The target is the flagellar protein FlhE from Halotalea alkalilenta.

Target sequence: MVASRGGGWLGAIFLATVSMALSPGSFAAGASWSTQLAAPMLGAPGATARSPVLGEGAKGRVTRMRWRVDYGEVPVLARLCQRSRCVTLPSSSGASVAFAGLPAGAGFYFELQRQAAKAGGRRASMAASGELSLTVEYHPDS

Starting minibinder: MDIMAALERYFRERLRSERARREGRAFLRMAERPIRRRFRDYPRLLGAERAARMIAENMFEVFLDYLA

This is the structural model for those sequences.
Amino acid sequence: MVASRGGGWLGAIFLATVSMALSPGSFAAGASWSTQLAAPMLGAPGATARSPVLGEGAKGRVTRMRWRVDYGEVPVLARLCQRSRCVTLPSSSGASVAFAGLPAGAGFYFELQRQAAKAGGRRASMAASGELSLTVEYHPDS
Amino acid sequence: MDIMAALERYFRERLRSERARREGRAFLRMAERPIRRRFRDYPRLLGAERAARMIAENMFEVFLDYLA
Repeated sequence: MVASRGGGWLGAIFLATVSMALSPGSFAAGASWSTQLAAPMLGAPGATARSPVLGEGAKGRVTRMRWRVDYGEVPVLARLCQRSRCVTLPSSSGASVAFAGLPAGAGFYFELQRQAAKAGGRRASMAASGELSLTVEYHPDS
Repeated sequence: MDIMAALERYFRERLRSERARREGRAFLRMAERPIRRRFRDYPRLLGAERAARMIAENMFEVFLDYLA
């Protein structure tokens, strides 16, 4: 009861050469840049300001971005902009793919507007200060 | 480049009366220490000239709100 085919190649029709090479790709080898800086001050409710342009020079295409806009207890409406394209940020921190496929190094900036606070303990006359951070993940052009 | 000198120049160019200019100088003297502390990294991130312009634009708007 020896059903062996190992001696002859005459019946071996499907010898599959299994290539065990996994392609290392851009799946985990993406790049990123990050910046953290003092936010512009906002002197009163309704005041607006723009941040400096961040992240110029990177070569590649955006995959995801992460942001943080921290003015403490001061409510601030923020947009993140690249050139003339702006996206309203729905929270003080988060991640988004809204710029996916766009140039990672074209430069980004925040547009910020201080909102009116509810009654109850905020001094509307105090200038608000804060911190901004932005991380952009991207596929390099190479 | 002295950041406060740049801010004083920016204010003087935009304030038309001597009274407003005196108030602008007083505001900048009062705010000098907070300005230098808060924006200390801007010159390194942006270069001295661009940093001075960004800070001056921002502080001028804060000054106008302070007067209101």

Every structure and binding outcome below was computed, not measured.

## Variant 1: Y42H, L46I, V62L

Binder Y42 lay against target L37, A38 and P52 and hydrogen-bonded to the A38 backbone. Binder L46 touched target P52, and V62 touched target M41. The bottom line was much poorer predicted binding. No reliable pose emerged, so contacts could not explain the loss, and the starting design remained the incumbent.

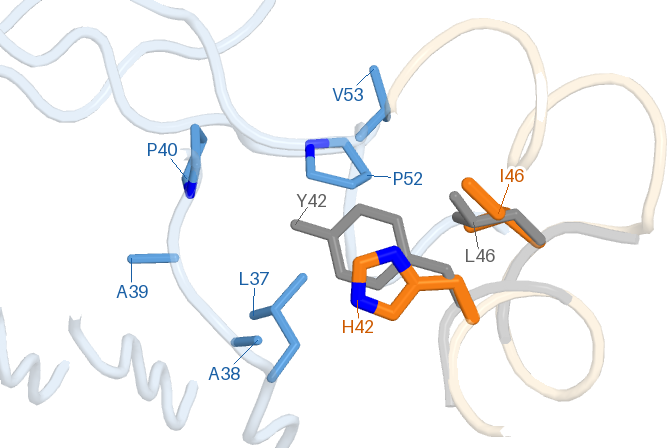
Y42H and L46I overlaid on the earlier pose near target L37, A38 and P52, with old side chains gray, new ones orange and target residues blue. Only one of the repeated predictions is pictured each time, with dashes for its possible hydrogen bonds; some don't hold up in repeat predictions, and the text doesn't count them.

## Variant 2: D65T

Binder D65 rested on target loop residues G43 and A44. Against the incumbent, D65T lost on predicted affinity. Threonine kept only the G43 contact, perhaps because its branched side chain fitted the loop poorly.

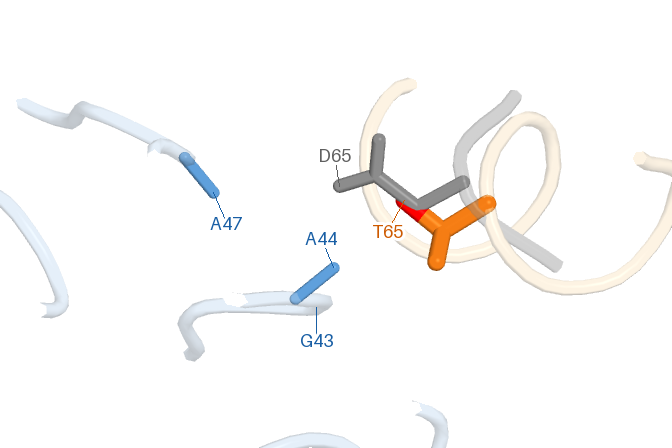
D65T beside target G43, A44 and A47.

## Variant 3: N58F

Binder N58 touched target P40 and hydrogen-bonded to the target M41 backbone. The prediction for N58F came back far worse, with no trustworthy pose. Phenylalanine cannot make that hydrogen bond, and its bulk may also have crowded the loop.

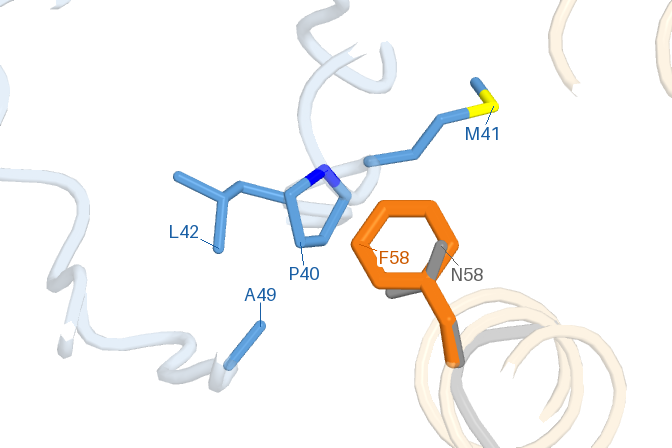
N58F overlaid on the earlier pose near target P40, M41 and A49.

## Variant 4: D65S

This substitution returned to binder D65, which met target G43 and A44. The upshot was essentially unchanged predicted binding, and the incumbent stayed. Serine kept both contacts and hydrogen-bonded to the A44 backbone, suggesting that a small polar group sufficed without the charge.

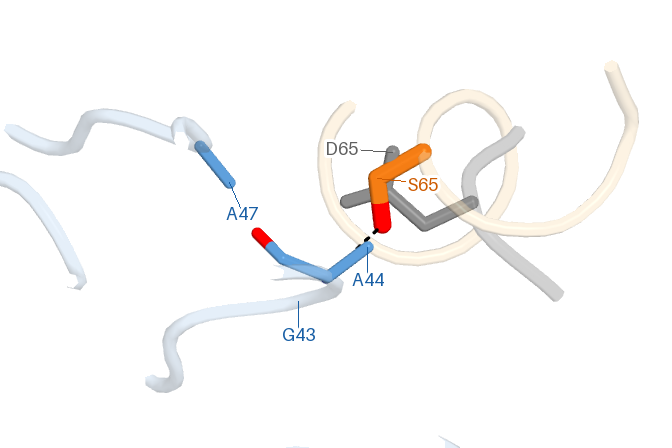
D65S beside target G43, A44 and A47.

## Variant 5: A20L, A31Y, E61Q

Binder A20 and A31, in helix 2, and E61, in helix 3, had no steady target contacts. The variant won on predicted affinity and became the incumbent. Y31 reached target M41 and A127, and binder V62 picked up target G43, while L20 and Q61 stayed off the interface. The extra buried surface plausibly helped, though no substitution was tested alone.

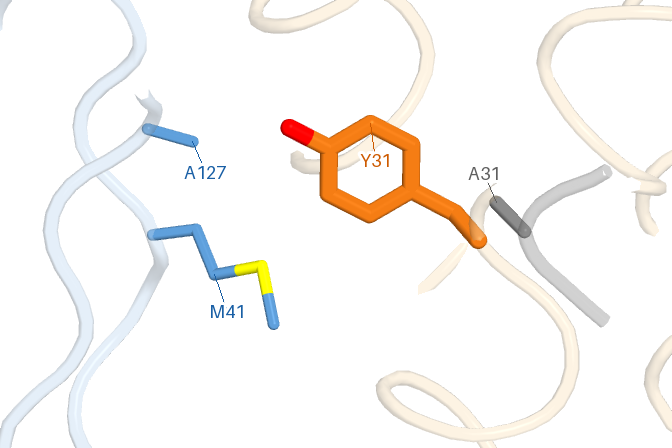
A31Y beside target M41 and A127.

## Variant 6: Y42E

Binder Y42 still spanned target L37, A38 and P52, with its hydrogen bond to the A38 backbone. Y42E was computed to be worse than the incumbent. Glutamate retained only P52 and lost the bond. A charged group was probably a poor replacement for a ring on this nonpolar patch.

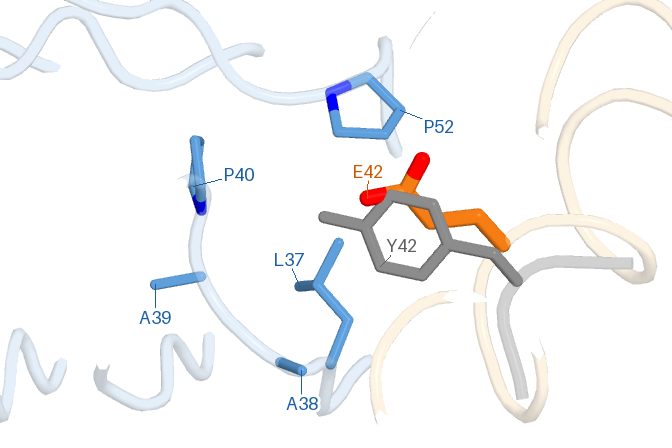
Y42E beside target L37, A38 and P52.

## Variant 7: P43R

Binder P43, in helix 2, made no steady contact with the target. The net result was improved predicted binding, and this variant became the incumbent. R43 made no steady contact either, but binder R37 and R38 gained packing on target A38 as Y42 gave it up, and R37 formed a salt bridge with target E131. Removing proline may have let the helix settle differently.

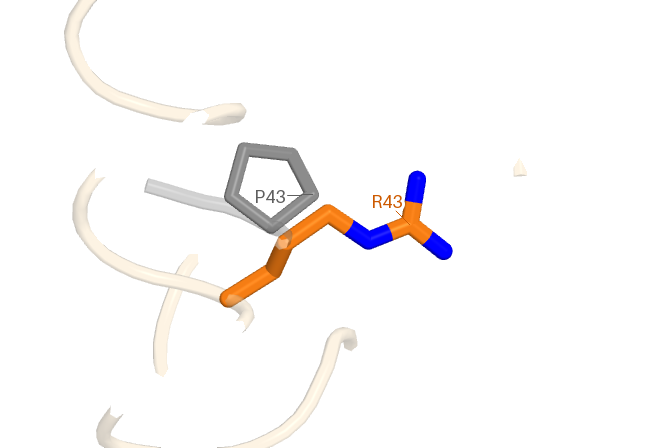
P43R, with no target residue close enough to draw.

## Variant 8: Y31M

Binder Y31 covered target M41 and A127. Y31M roughly tied the incumbent on predicted affinity and was not kept. Methionine held only M41, suggesting that neither the ring nor the A127 contact was essential.

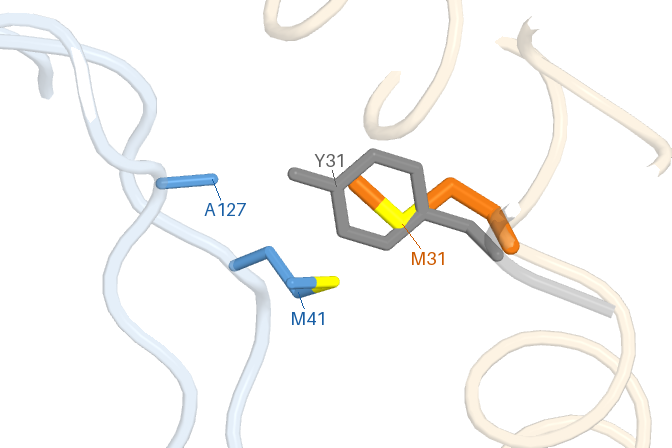
Y31M beside target M41 and A127.

## Variant 9: Y42W

Binder Y42 now touched target L37 and P52 and still bonded to the A38 backbone. Y42W came out about equivalent in the prediction, so tyrosine stayed. Tryptophan preserved the bond and the P52 contact while trading L37 for target P40. Both residues offer a large ring with a hydrogen-bond donor, which likely explained the tie.

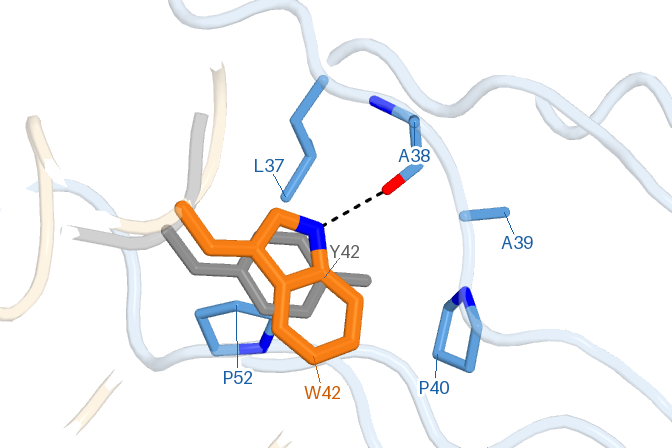
Y42W beside target L37, A38, P40 and P52.

## Variant 10: R38Q, M54R, V62F

Binder R38 touched target A38 and M41 and hydrogen-bonded to target S129 and the A39 backbone. Binder M54 lay on target S51 and P52, and V62 on target M41 and G43. The bottom line was poorer predicted binding. Q38 and R54 bonded to the target backbone at M41 and R50, respectively, and F62 swapped M41 for A127. Lost packing on M41 and P52 may have outweighed those gains.

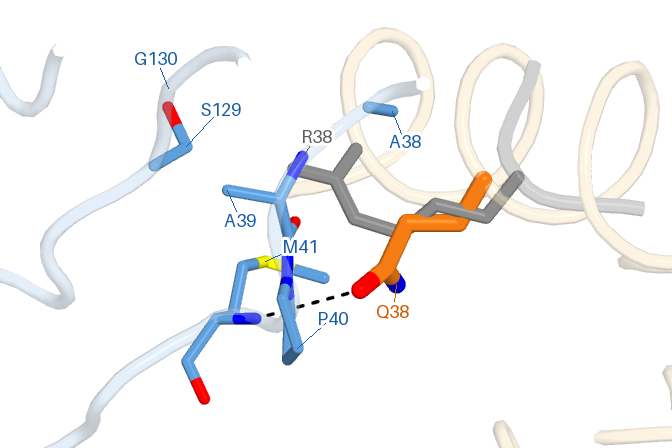
R38Q beside target A38, A39, M41 and S129.

## Variant 11: Y42L, L46A, V62I

Binder Y42 and L46 shared target P52, with Y42 also engaging target L37 and the A38 backbone. Binder V62 met target M41 and G43. The variant trailed the incumbent on predicted affinity. L42 kept only P52 and A46 lost contact, while I62 added target A127. Thinner coverage around P52 and the missing hydrogen bond were plausible causes.

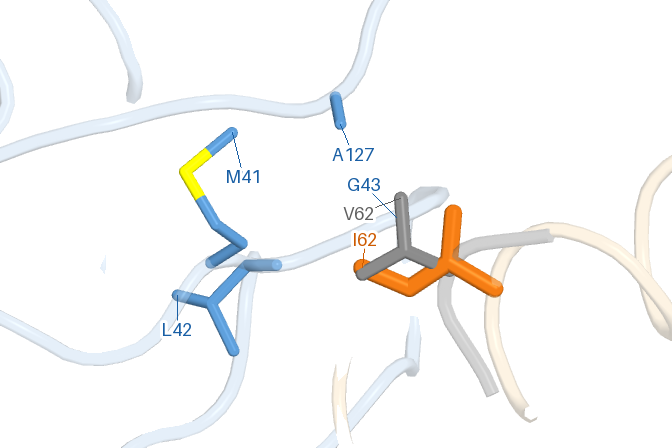
V62I beside target M41, G43 and A127.

## Variant 12: R38H, D41S, N58D

Binder R38, D41 and N58 hydrogen-bonded to the target backbone at A39, A38 and M41, respectively. D41 also touched target L37, and N58 touched target P40 and M41. The computed result was far worse. H38 and S41 kept their backbone bonds, but D58 merely grazed P40. Aspartate lacks asparagine's donor group, making it a suspect, although H38 also lost the bond to target S129 and S41 left L37.

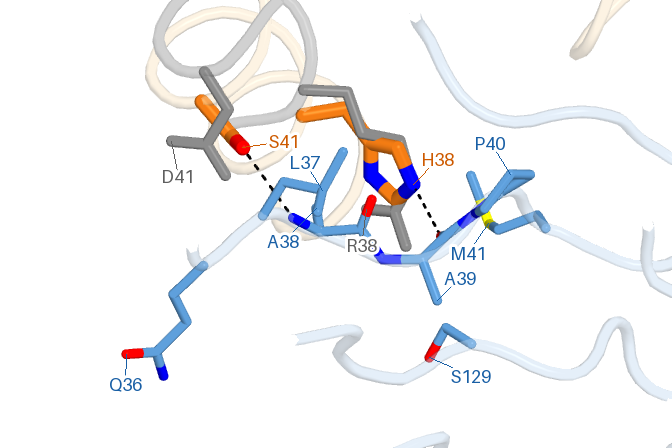
R38H and D41S beside target L37, A38, A39, M41 and S129.

## Variant 13: R37Y, L45I, N58V

Binder R37 touched target A38 and paired with target E131, L45 rested on target P52, and N58 engaged target P40 and M41. On balance, predicted binding weakened. Y37 replaced the salt bridge with a hydrogen bond, I45 shifted to target L37 and L54, and V58 packed without bonding to the backbone. Binder D41 also sat near target E131, so charge repulsion may have contributed.

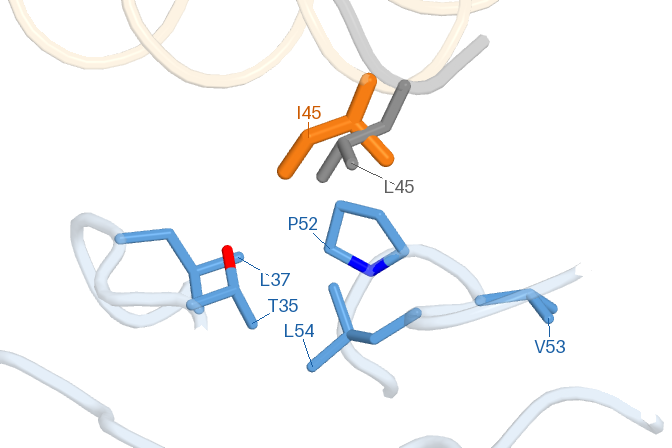
L45I beside target L37, P52 and L54.

## Variant 14: L45D

Binder L45 leaned on target P52. Against the incumbent, L45D lost on predicted affinity. Aspartate made no steady contact, binder R37 lost its salt bridge, and R38 let go of target A39 and M41. A short, charged side chain probably could not replace leucine against the proline ring.

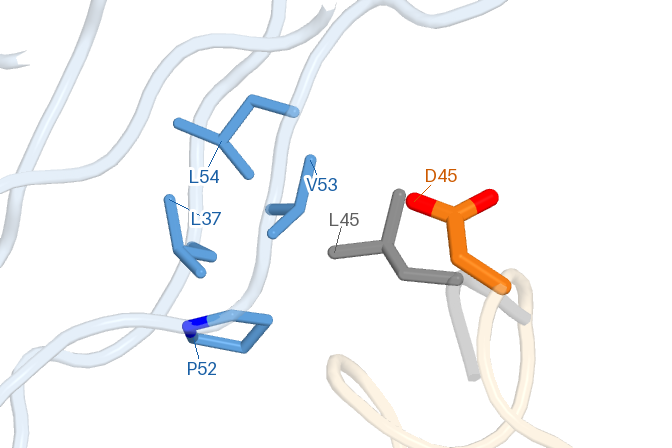
L45D beside target L37, P52 and L54.

## Variant 15: R37L, Y42D, N58R

Binder R37 paired with target E131, while Y42 and N58 bonded to the target backbone at A38 and M41, respectively. The prediction was far worse than for the incumbent. The new leucine and aspartate only brushed the target, and R58 reached away to target T48 and A49. Losing those polar anchors together likely undermined the interface.

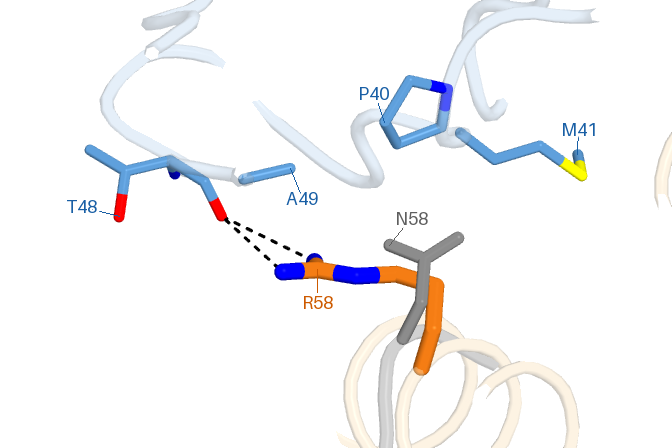
N58R beside target P40, M41, T48 and A49.

## Variant 16: R38K

Binder R38 contacted target A38 and M41 and bonded to target S129 and the A39 backbone. The upshot was about the same predicted binding, so arginine stayed. Lysine kept only the A38 packing, and binder R37 lost its salt bridge. The contacts did not explain the tie, but it suggested that those polar interactions were dispensable here.

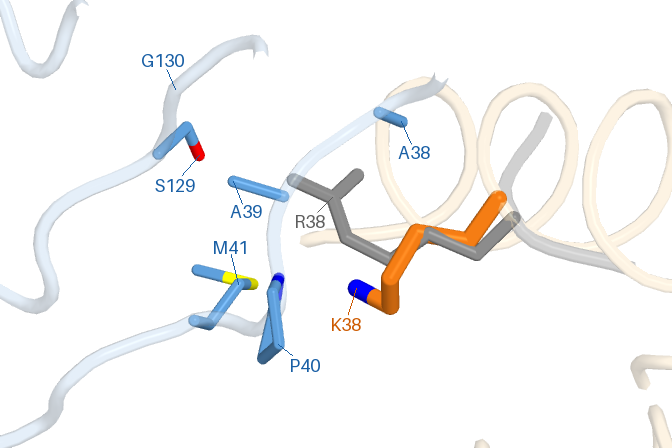
R38K beside target A38, A39, M41 and S129.

## Variant 17: R37F, D41A, D65E

Binder R37 met target A38 and E131, D41 engaged target L37 and the A38 backbone, and D65 rested on target G43 and A44. The variant fell far behind on predicted affinity. F37 kept only A38, A41 lost contact, and E65 bonded to the G43 backbone but left A44. Weakening both ends of the interface may have caused the drop.

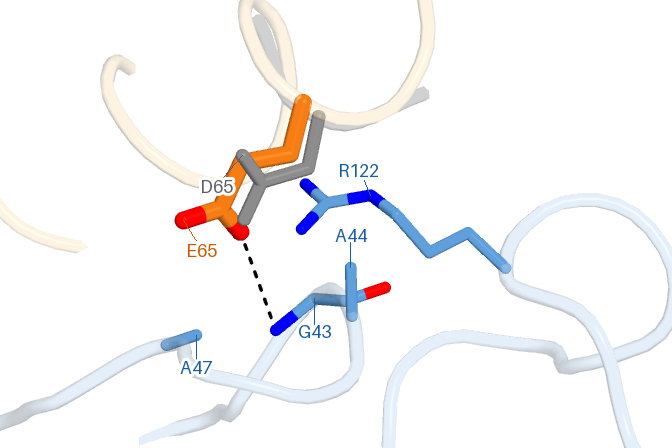
D65E beside target G43, A44 and R122.

## Variant 18: R37V, R38K, D41L

Binder R37, R38 and D41 all engaged target A38, with R37 also reaching target E131 and R38 bonding to target A39 and S129. The computed outcome was worse. V37 lost contact and L41 only skimmed A38, while K38 held A38 and A39. Since R38K alone had tied, the other substitutions were the likelier culprits.

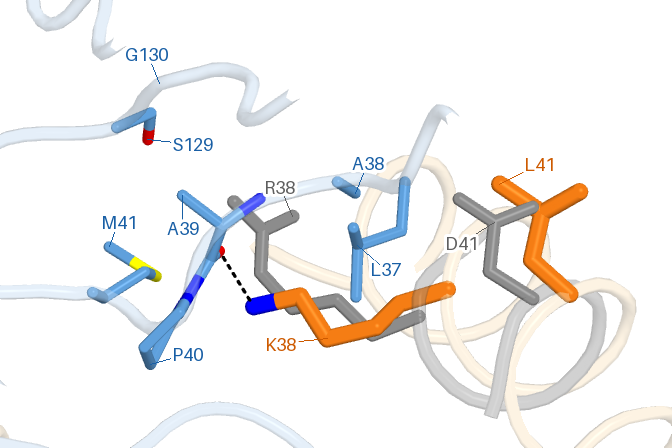
R38K and D41L beside target L37, A38, A39 and S129.

## Variant 19: R37H, Y42M, V62F

Binder R37 met target A38 and E131, Y42 engaged target L37, P52 and the A38 backbone, and V62 touched target M41 and G43. The bottom line was much poorer predicted binding. H37 made only glancing contact and M42 kept just P52. F62 added target A127, which apparently could not make up for the weaker grip around A38.

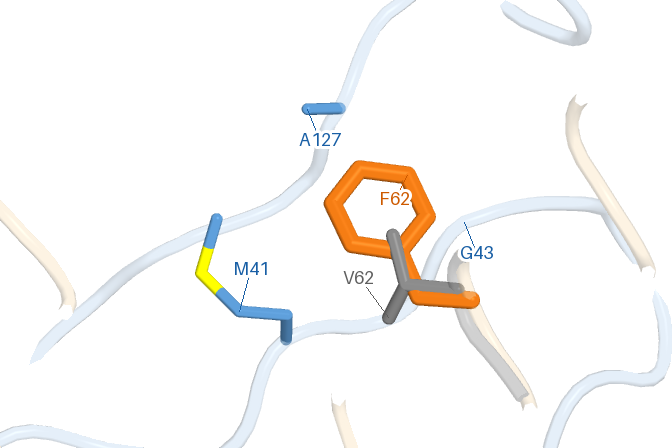
V62F beside target M41, G43 and A127.

## What FlhE wants from a binder

The best design was variant 7, carrying A20L, A31Y, P43R and E61Q, and it was predicted to bind far better than the start.

Final sequence: MDIMAALERYFRERLRSERLRREGRAFLRMYERPIRRRFRDYRRLLGAERAARMIAENMFQVFLDYLA

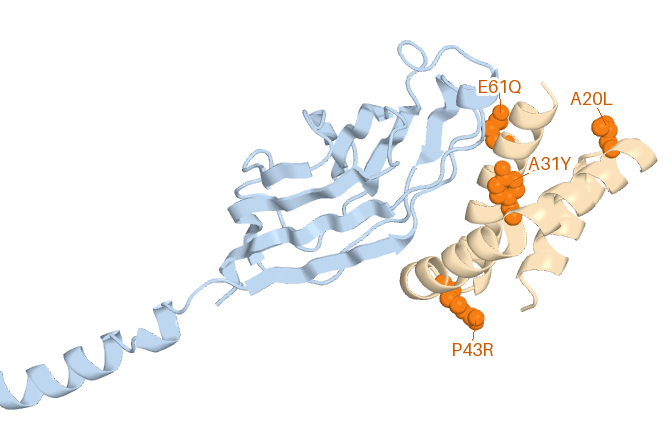
The final complex, with the target pale blue, the binder pale orange and side chains that differ from the start as orange spheres.

The predictions favored nonpolar coverage of target P52, by binder Y42, L45, L46 and M54, and of target M41, by binder Y31, M59 and V62, together with hydrogen bonds to exposed target backbone. Binder position 42 did best with tyrosine or tryptophan, and 31 accepted tyrosine or methionine. Position 38 took arginine or lysine, 65 took aspartate or serine, and 43 preferred arginine to proline.

Every variant that replaced binder N58, R37 or D41 was predicted to bind worse, which favored keeping them, although only N58 was changed alone. The predictions argued against acidic side chains at binder 42 and 45, phenylalanine at 58 and threonine at 65.